# Fitting a minibinder to a SPOR domain

How does a small helical protein grip a surface that is partly greasy and partly charged? Our target is a SPOR domain-containing protein from Acetobacteraceae, and the site consists largely of strands, where alanine, leucine, isoleucine and valine lie among arginines and polar amides. Covering the nonpolar groups releases water, but any polar group buried along with them needs a new partner.

The target sequence, which may be one domain of the protein: MQLAAAGTEEGARADWARLQRRAPELAGRSPVITKLEREGQPTLWRLRTGGFADQAAARAFCAQLREKSVNCIPVAG

The starting binder, 76 residues long: SRVARRALAQFKAGNPDAMLETLFDEFELDPEIIRAISNATSAEGLLRLIRLLRRKGRISQKEFEELERAIRKAAQ

Folding the sequences together gives this model.
Amino acid sequence: MQLAAAGTEEGARADWARLQRRAPELAGRSPVITKLEREGQPTLWRLRTGGFADQAAARAFCAQLREKSVNCIPVAG
Amino acid sequence: SRVARRALAQFKAGNPDAMLETLFDEFELDPEIIRAISNATSAEGLLRLIRLLRRKGRISQKEFEELERAIRKAAQ
Repeated sequence: MQLAAAGTEEGARADWARLQRRAPELAGRSPVITKLEREGQPTLWRLRTGGFADQAAARAFCAQLREKSVNCIPVAG
Repeated sequence: SRVARRALAQFKAGNPDAMLETLFDEFELDPEIIRAISNATSAEGLLRLIRLLRRKGRISQKEFEELERAIRKAAQ
């Protein structure tokens, strides 16, 4: 699932730390930070996490995060 | 508006999560838009999102109409 995006890798890691403090549900999970380069746009650093059995599990987890005011899109998992 | 065309194609292919990923990835941290993307879990939420994008001038009227039509058809 995708949780945030930032203009730097450092920014994405900082977002992970903040999100873990806001949502204890992220405890014990690992961040996946990937670089996305696009023509004519600044480089984007995606913050994701995985480990979900299927899309339904990812969607349910995203619903919990949204209740904590954490943005979440149930993708990549 | 290449982002809007990609998003529309993804939605028409039956992949609304990919559409939302494209919008999340391509958008520069407008808190209102990002929240709308995150909450777009129903046809109603998707319609609110594209109305917001149209209001903020992020999609054209033509792109809005195409997206609206696709979302309403999928909701039937």

All structures and effects on binding here are computed predictions, not measurements. Each mutant is made from the working design, meaning the best so far, and compared with it. Mutations are always in the binder. The starting binder has no reliable placement on the target, so we cannot say what its residues touch.

## L20I + F24Y

In helix 2, a leucine becomes its beta-branched isomer and a phenylalanine gains a hydroxyl. True or false: this pair favors binding. False; it is predicted to disfavor binding. The mutant has no dependable pose either, so contacts offer no explanation.

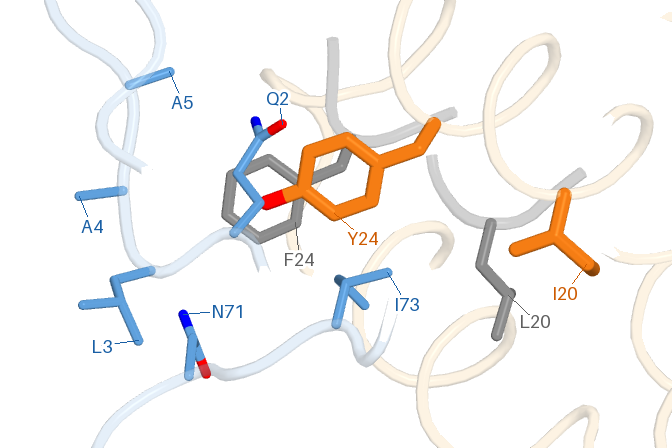
L20I + F24Y with target Q2, A4, N71 and I73, showing old side chains in gray, new ones in orange and target residues in blue. In every panel, a dashed line is a polar contact in that particular model; the text follows the consensus of the predictions, so the two can differ.

## E21Y + F24W

Helix 2 trades an acid for tyrosine and a phenyl ring for the larger indole. Could you say whether that is a favorable change? No, the prediction is unfavorable. The binder's position stays uncertain, and we cannot divide the blame between the mutations.

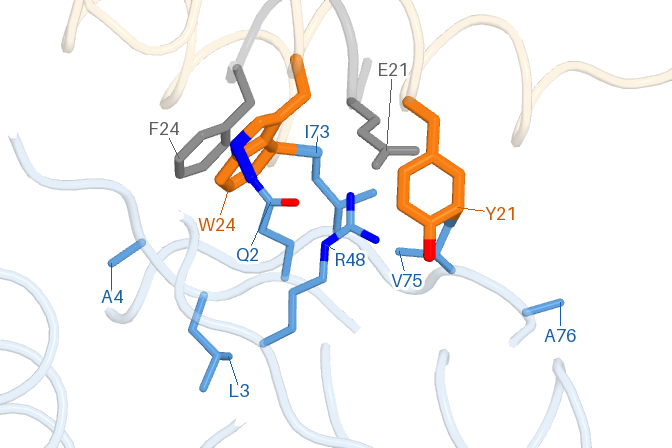
E21Y + F24W with target Q2, A4, R48, I73 and V75.

## T41Y

A small loop threonine becomes a large aromatic residue. What's the verdict? Unfavorable, with weaker predicted binding. This time the loss belongs to a single mutation, though without a trustworthy pose its cause is unknown.

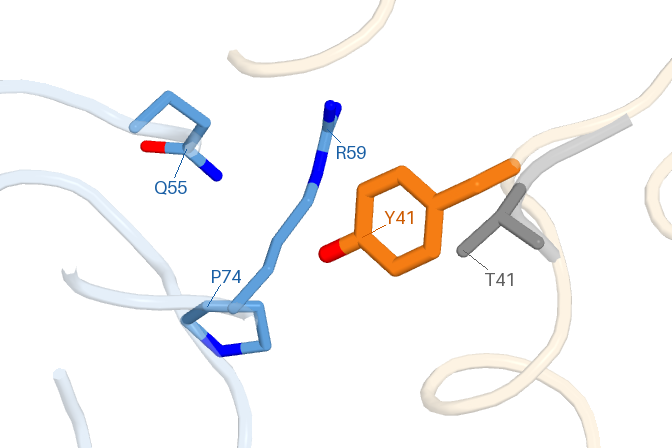
T41Y with target Q55, R59 and P74, the old binder laid onto the new pose.

## D17S + E26W

Two acids in helix 2 give way to a small alcohol and a bulky ring. Is it true that binding benefits? It is not; modelled binding weakens. Losing negative charge might matter against an arginine-rich site, but we have no contacts to support that guess.

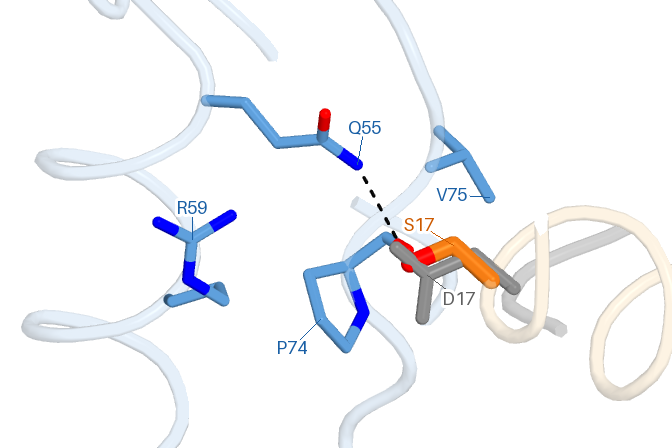
D17S with target Q55, R59, P74 and V75.

## E26D + I34L

An acid in helix 2 shortens, and an isoleucine in helix 3 becomes leucine. Would you call this favorable? No, it is computed to be unfavorable. Charge and hydrophobicity hardly change, and no settled pose emerges to explain the drop.

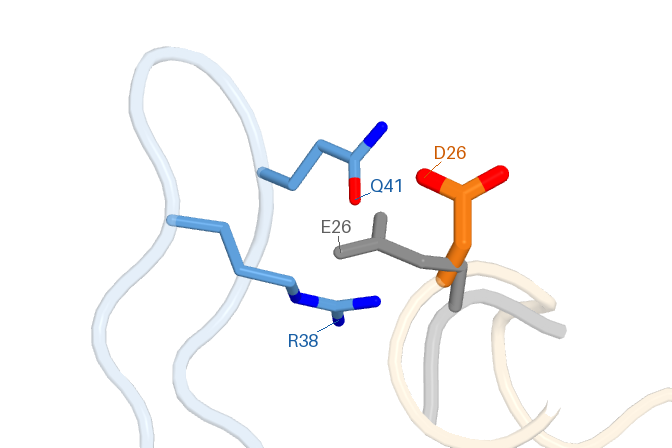
E26D with target R38 and Q41.

## I34Y

The same helix 3 isoleucine now becomes tyrosine, with nothing else altered. How does it fare? Predicted binding is weaker. A larger side chain offers more surface to bury, yet the binder still finds no definite seat.

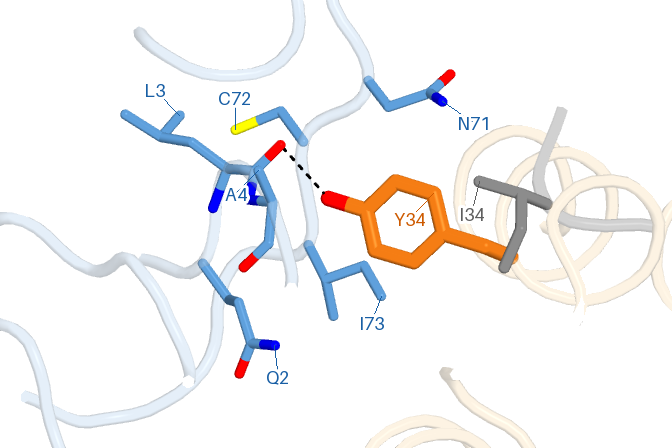
I34Y with target Q2, A4, N71, C72 and I73.

## E21Y + S38Q

Tyrosine replaces a helix 2 glutamate, while a helix 3 serine grows into glutamine. True or false: these help the binder. False; they are expected to hinder binding, and the placement remains unresolved. E21Y has now appeared in two losing pairs, neither of which isolates it.

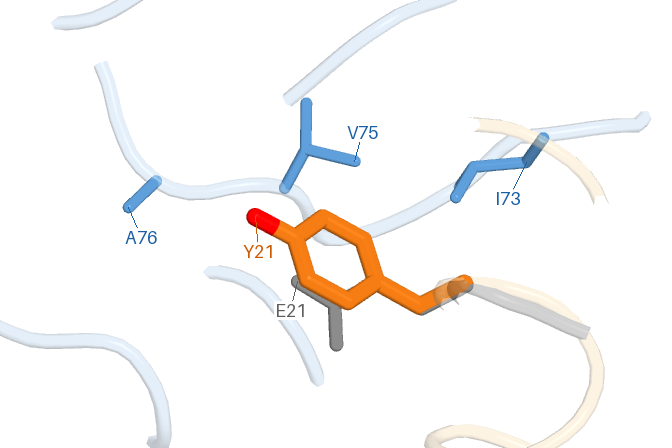
E21Y with target I73, V75 and A76, the old binder laid onto the new pose.

## D25E + L29Y

An acid in helix 2 lengthens by a methylene, and a leucine in the following loop turns aromatic. Is that a change for the better? No, the prediction is for the worse. Again there is no reliable interface from which to read a reason.

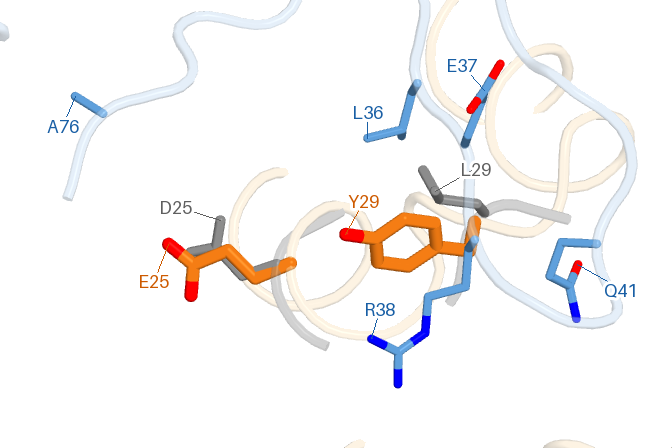
D25E + L29Y with target L36, E37, R38 and Q41, the old binder laid onto the new pose.

## D25V + I34K

Helix 2 loses an acid and helix 3 gains a base. What's your verdict? Unfavorable, with weaker computed binding. A more positive binder could be less welcome among the target's arginines, although the uncertain pose leaves this as conjecture.

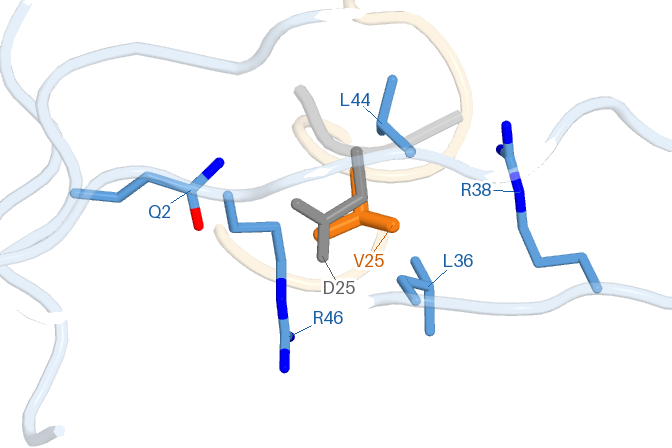
D25V with target Q2, L36, R38, L44 and R46.

## L29I + S38E

The loop leucine becomes isoleucine, and the helix 3 serine becomes an acid. True or false: this mutant improves on the working design. False; it is predicted to bind less well, still without a clear pose. Added negative charge is evidently no guarantee, and the starting sequence remains our working design.

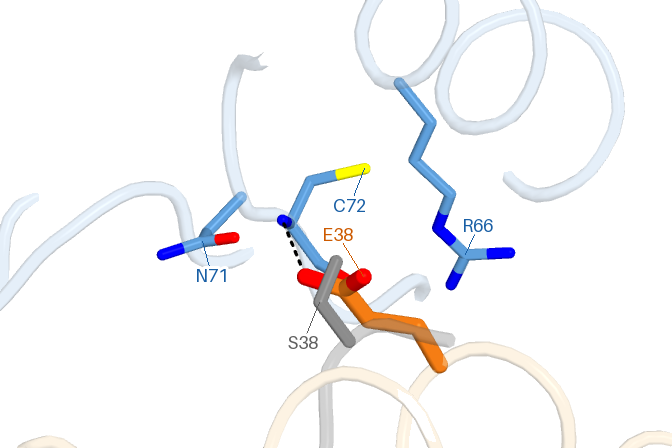
S38E with target R66, N71 and C72.

## E26H + L29A

A helix 2 glutamate becomes histidine, and the loop leucine shrinks to alanine. Could you say whether this is favorable? Yes, predicted binding improves greatly, and both mutations enter the working design.

We now have a pose worth interpreting. Binder H26 hydrogen-bonds to target Q41, while binder A29 makes no lasting contact with the target. Histidine may be a good partner for the glutamine amide, or trimming the leucine may let the loop settle. Since the mutations arrive together, neither can claim the credit.

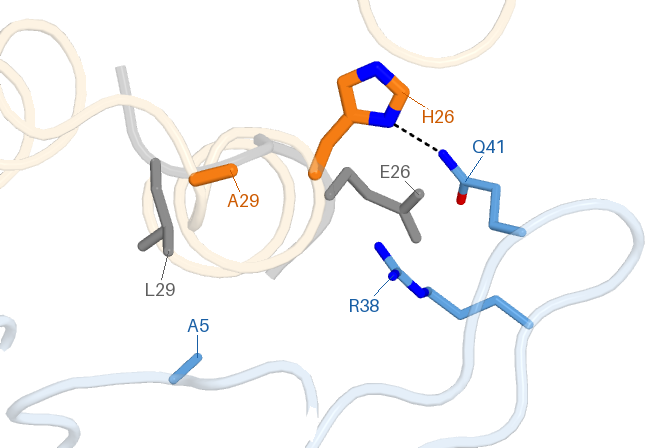
E26H + L29A with target A5, R38 and Q41.

## E28Y + T41W

Two loop residues turn aromatic: E28, which rests against target A5 and L44, and T41, which only grazes target R66. What's the verdict? Neutral. Predicted binding is about the same, and the working design stays as it is.

Y28 keeps the old neighbors and adds target A6, and W41 lies against target R66. Elsewhere, however, binder E21 loses its packing with target V75, binder D25 parts from target L36, and binder H26 loses its hydrogen bond to target Q41. The gains and losses plausibly cancel.

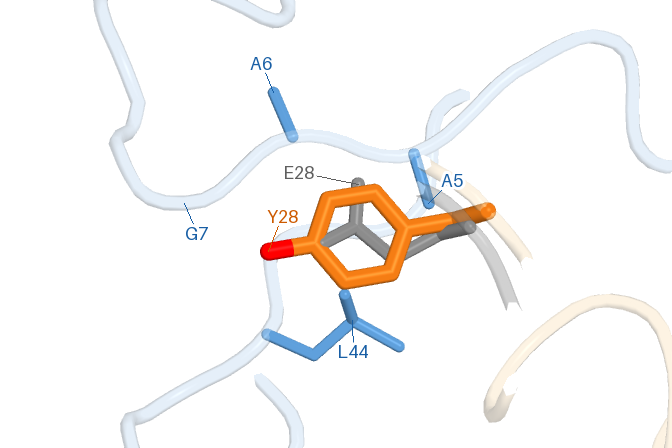
E28Y with target A5, A6, G7 and L44.

## A9S + I37V

A9 in helix 1 has no persistent target contact, and I37 in helix 3 just brushes target I73. True or false: adding a hydroxyl to one and shortening the other favors binding. True, in the prediction, and both are carried forward.

S9 still has no regular partner on the target, V37 still brushes I73, and binder E28 loses contact with target A5. These contacts do not explain the gain; a subtle shift in how the helices sit is one possibility.

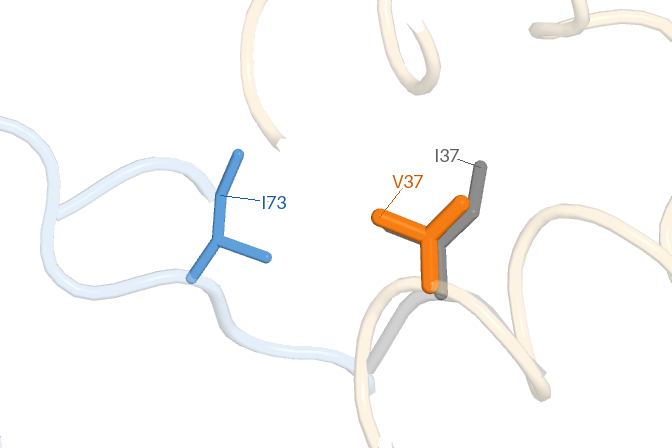
I37V with target I73.

## D17N

D17 in helix 2 hydrogen-bonds to target Q55 and forms a salt bridge with target R59. Would swapping it for its neutral amide be favorable? No, predicted binding falls sharply, and the defined pose is lost.

Asparagine is nearly the same size and can still hydrogen-bond, but it cannot supply a charge for the arginine. The salt bridge therefore looks like an anchor, a reading consistent with the earlier loss for the pair containing D17S.

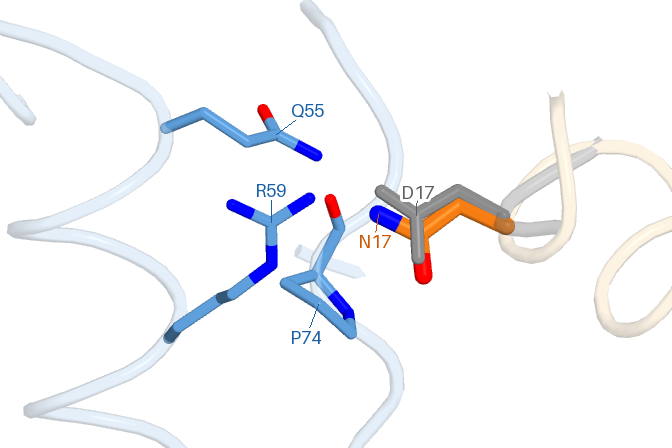
D17N with target Q55, R59 and P74, the mutant laid onto the earlier design's pose.

## E28L + R35N

Loop residue E28 leans on target L44, and R35 in helix 3 makes only glancing contact with target N71. How do leucine and asparagine fare in their places? Modelled binding is far weaker, with no dependable pose.

Leucine beside leucine sounds attractive, but it removes an acid from a basic neighborhood. Still, the mutant containing E28Y loses that acid without a net penalty, so side-chain shape or R35N may be responsible.

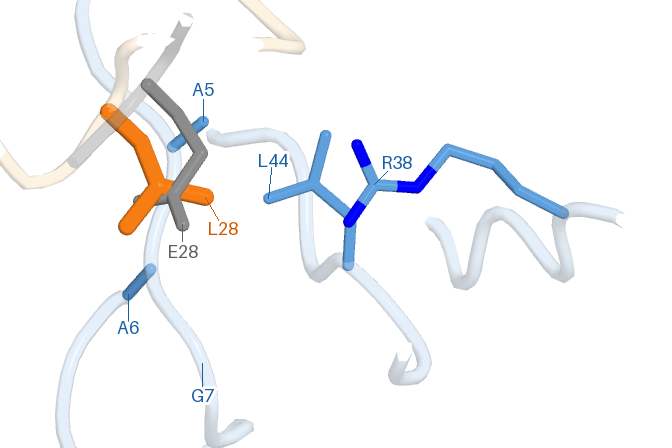
E28L with target A5, A6, R38 and L44.

## L20I + E28I

L20 in helix 2 sits against target I73, and E28 against target L44. True or false: isoleucine at both positions favors binding. False; predicted binding is much worse, and the placement becomes uncertain.

Branching next to the backbone may spoil the fit in either the helix or the loop. L20I also belongs to an earlier losing pair, but neither mutant tests it alone.

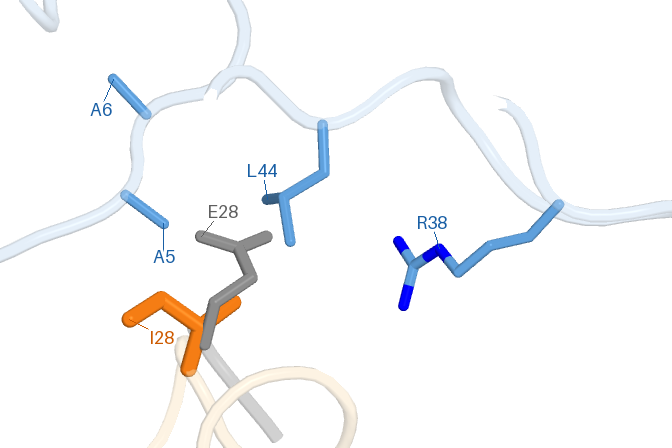
E28I with target A5, A6, R38 and L44.

## F24Y + S38W

F24 in helix 2 covers target Q2, A4 and I73. S38 in helix 3 nestles against target N71, hydrogen-bonds to the backbone of target C72, and bonds through its own backbone to target R66. Is enlarging both a favorable change? No, it is computed to be strongly unfavorable, and no clear pose survives.

Tryptophan probably cannot fit where serine approaches the target backbone so closely. Tyrosine's hydroxyl could also be buried without a partner, and this pair cannot distinguish the two explanations.

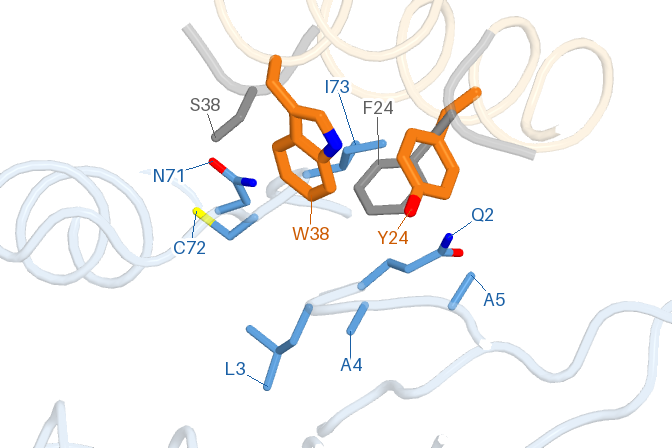
F24Y + S38W with target Q2, A4, N71, C72 and I73.

## D25E + R35E

D25 in helix 2 forms a salt bridge with target R46, hydrogen-bonds to target Q2 and fits against target L36 and L44, while its backbone bonds to target R38. Binder R35 skims target N71. What's the verdict on glutamate at both? Very unfavorable, with much weaker predicted binding and no settled pose.

D25E keeps the charge, but the extra length may carry it past its partners. That inference is tentative, because the charge reversal at position 35 could do harm of its own.

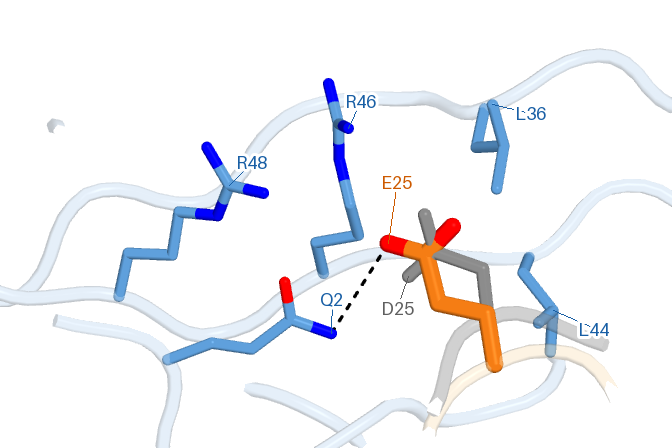
D25E with target Q2, L36, L44, R46 and R48.

## F24W

The helix 2 phenylalanine lying on target Q2, A4 and I73 becomes tryptophan. True or false: this favors binding. True; the predicted improvement is large, and the mutation is kept.

W24 retains those contacts and extends to target L3, N71 and C72, while binder H26 gains a backbone hydrogen bond to target Q41. The broader indole probably covers the strand surface more completely, which tyrosine's added hydroxyl would not achieve. Recall that E21Y + F24W loses on the starting sequence. Either E21Y masks the benefit there, or tryptophan needs the mutations adopted since.

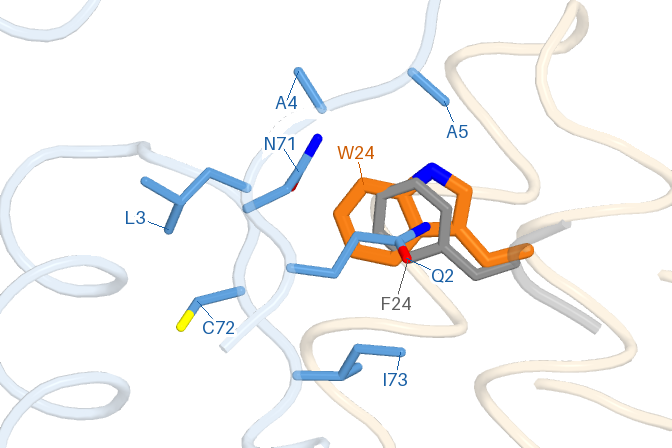
F24W with target Q2, L3, A4, N71, C72 and I73.

## What the target asks of a binder

The best design overall carries A9S + F24W + E26H + L29A + I37V. It is predicted to bind far better than the start, through a confidently modelled interface.

Its sequence: SRVARRALSQFKAGNPDAMLETLWDHFEADPEIIRAVSNATSAEGLLRLIRLLRRKGRISQKEFEELERAIRKAAQ

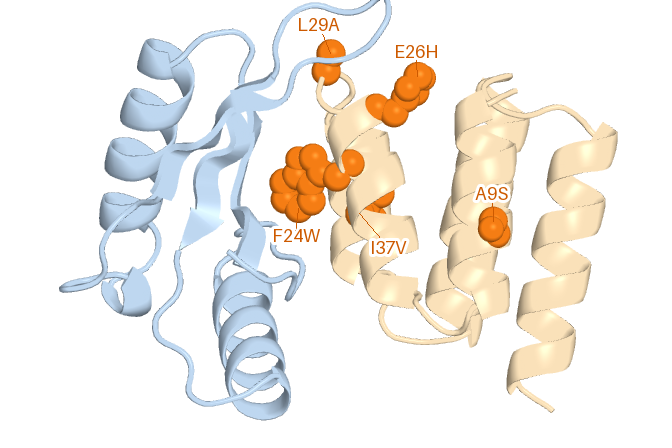
The final complex, with the target in pale blue, the binder in pale orange and side chains that differ from the start as orange spheres.

The predictions favor an interface carried mainly by binder helix 2. Its nonpolar center is a broad aromatic residue at position 24, where tryptophan beats phenylalanine, supported by leucine at 20 against target I73.

Around that center, they favor acids that meet the target's arginines: binder D17 with R59, binder E21 with R46 and R48, and binder D25 with R46. The evidence for charge is clearest at 17, where a lone amide substitution is very costly. In the final model, binder E28 also pairs with target R38, binder R2 pairs with target E39, and binder H26 hydrogen-bonds to target Q41. Helix 3 contributes I34 against target N71 and a small serine at 38 that reaches the backbone of target C72. Binder S9, A29 and V37 come from winning pairs, but their individual value is unknown.

The predictions argue against neutralizing position 17. With less certainty, because the mutations come in pairs, they also discourage enlarging S38, lengthening or removing the acid at 25, replacing R35, and placing tyrosine at 21 or 24, isoleucine at 20 or a branched aliphatic residue at 28. Extra rings at loop positions 28 and 41 bring no net gain together. Added bulk is favored over the target's strands at position 24, with the surrounding charged and polar partners kept in place.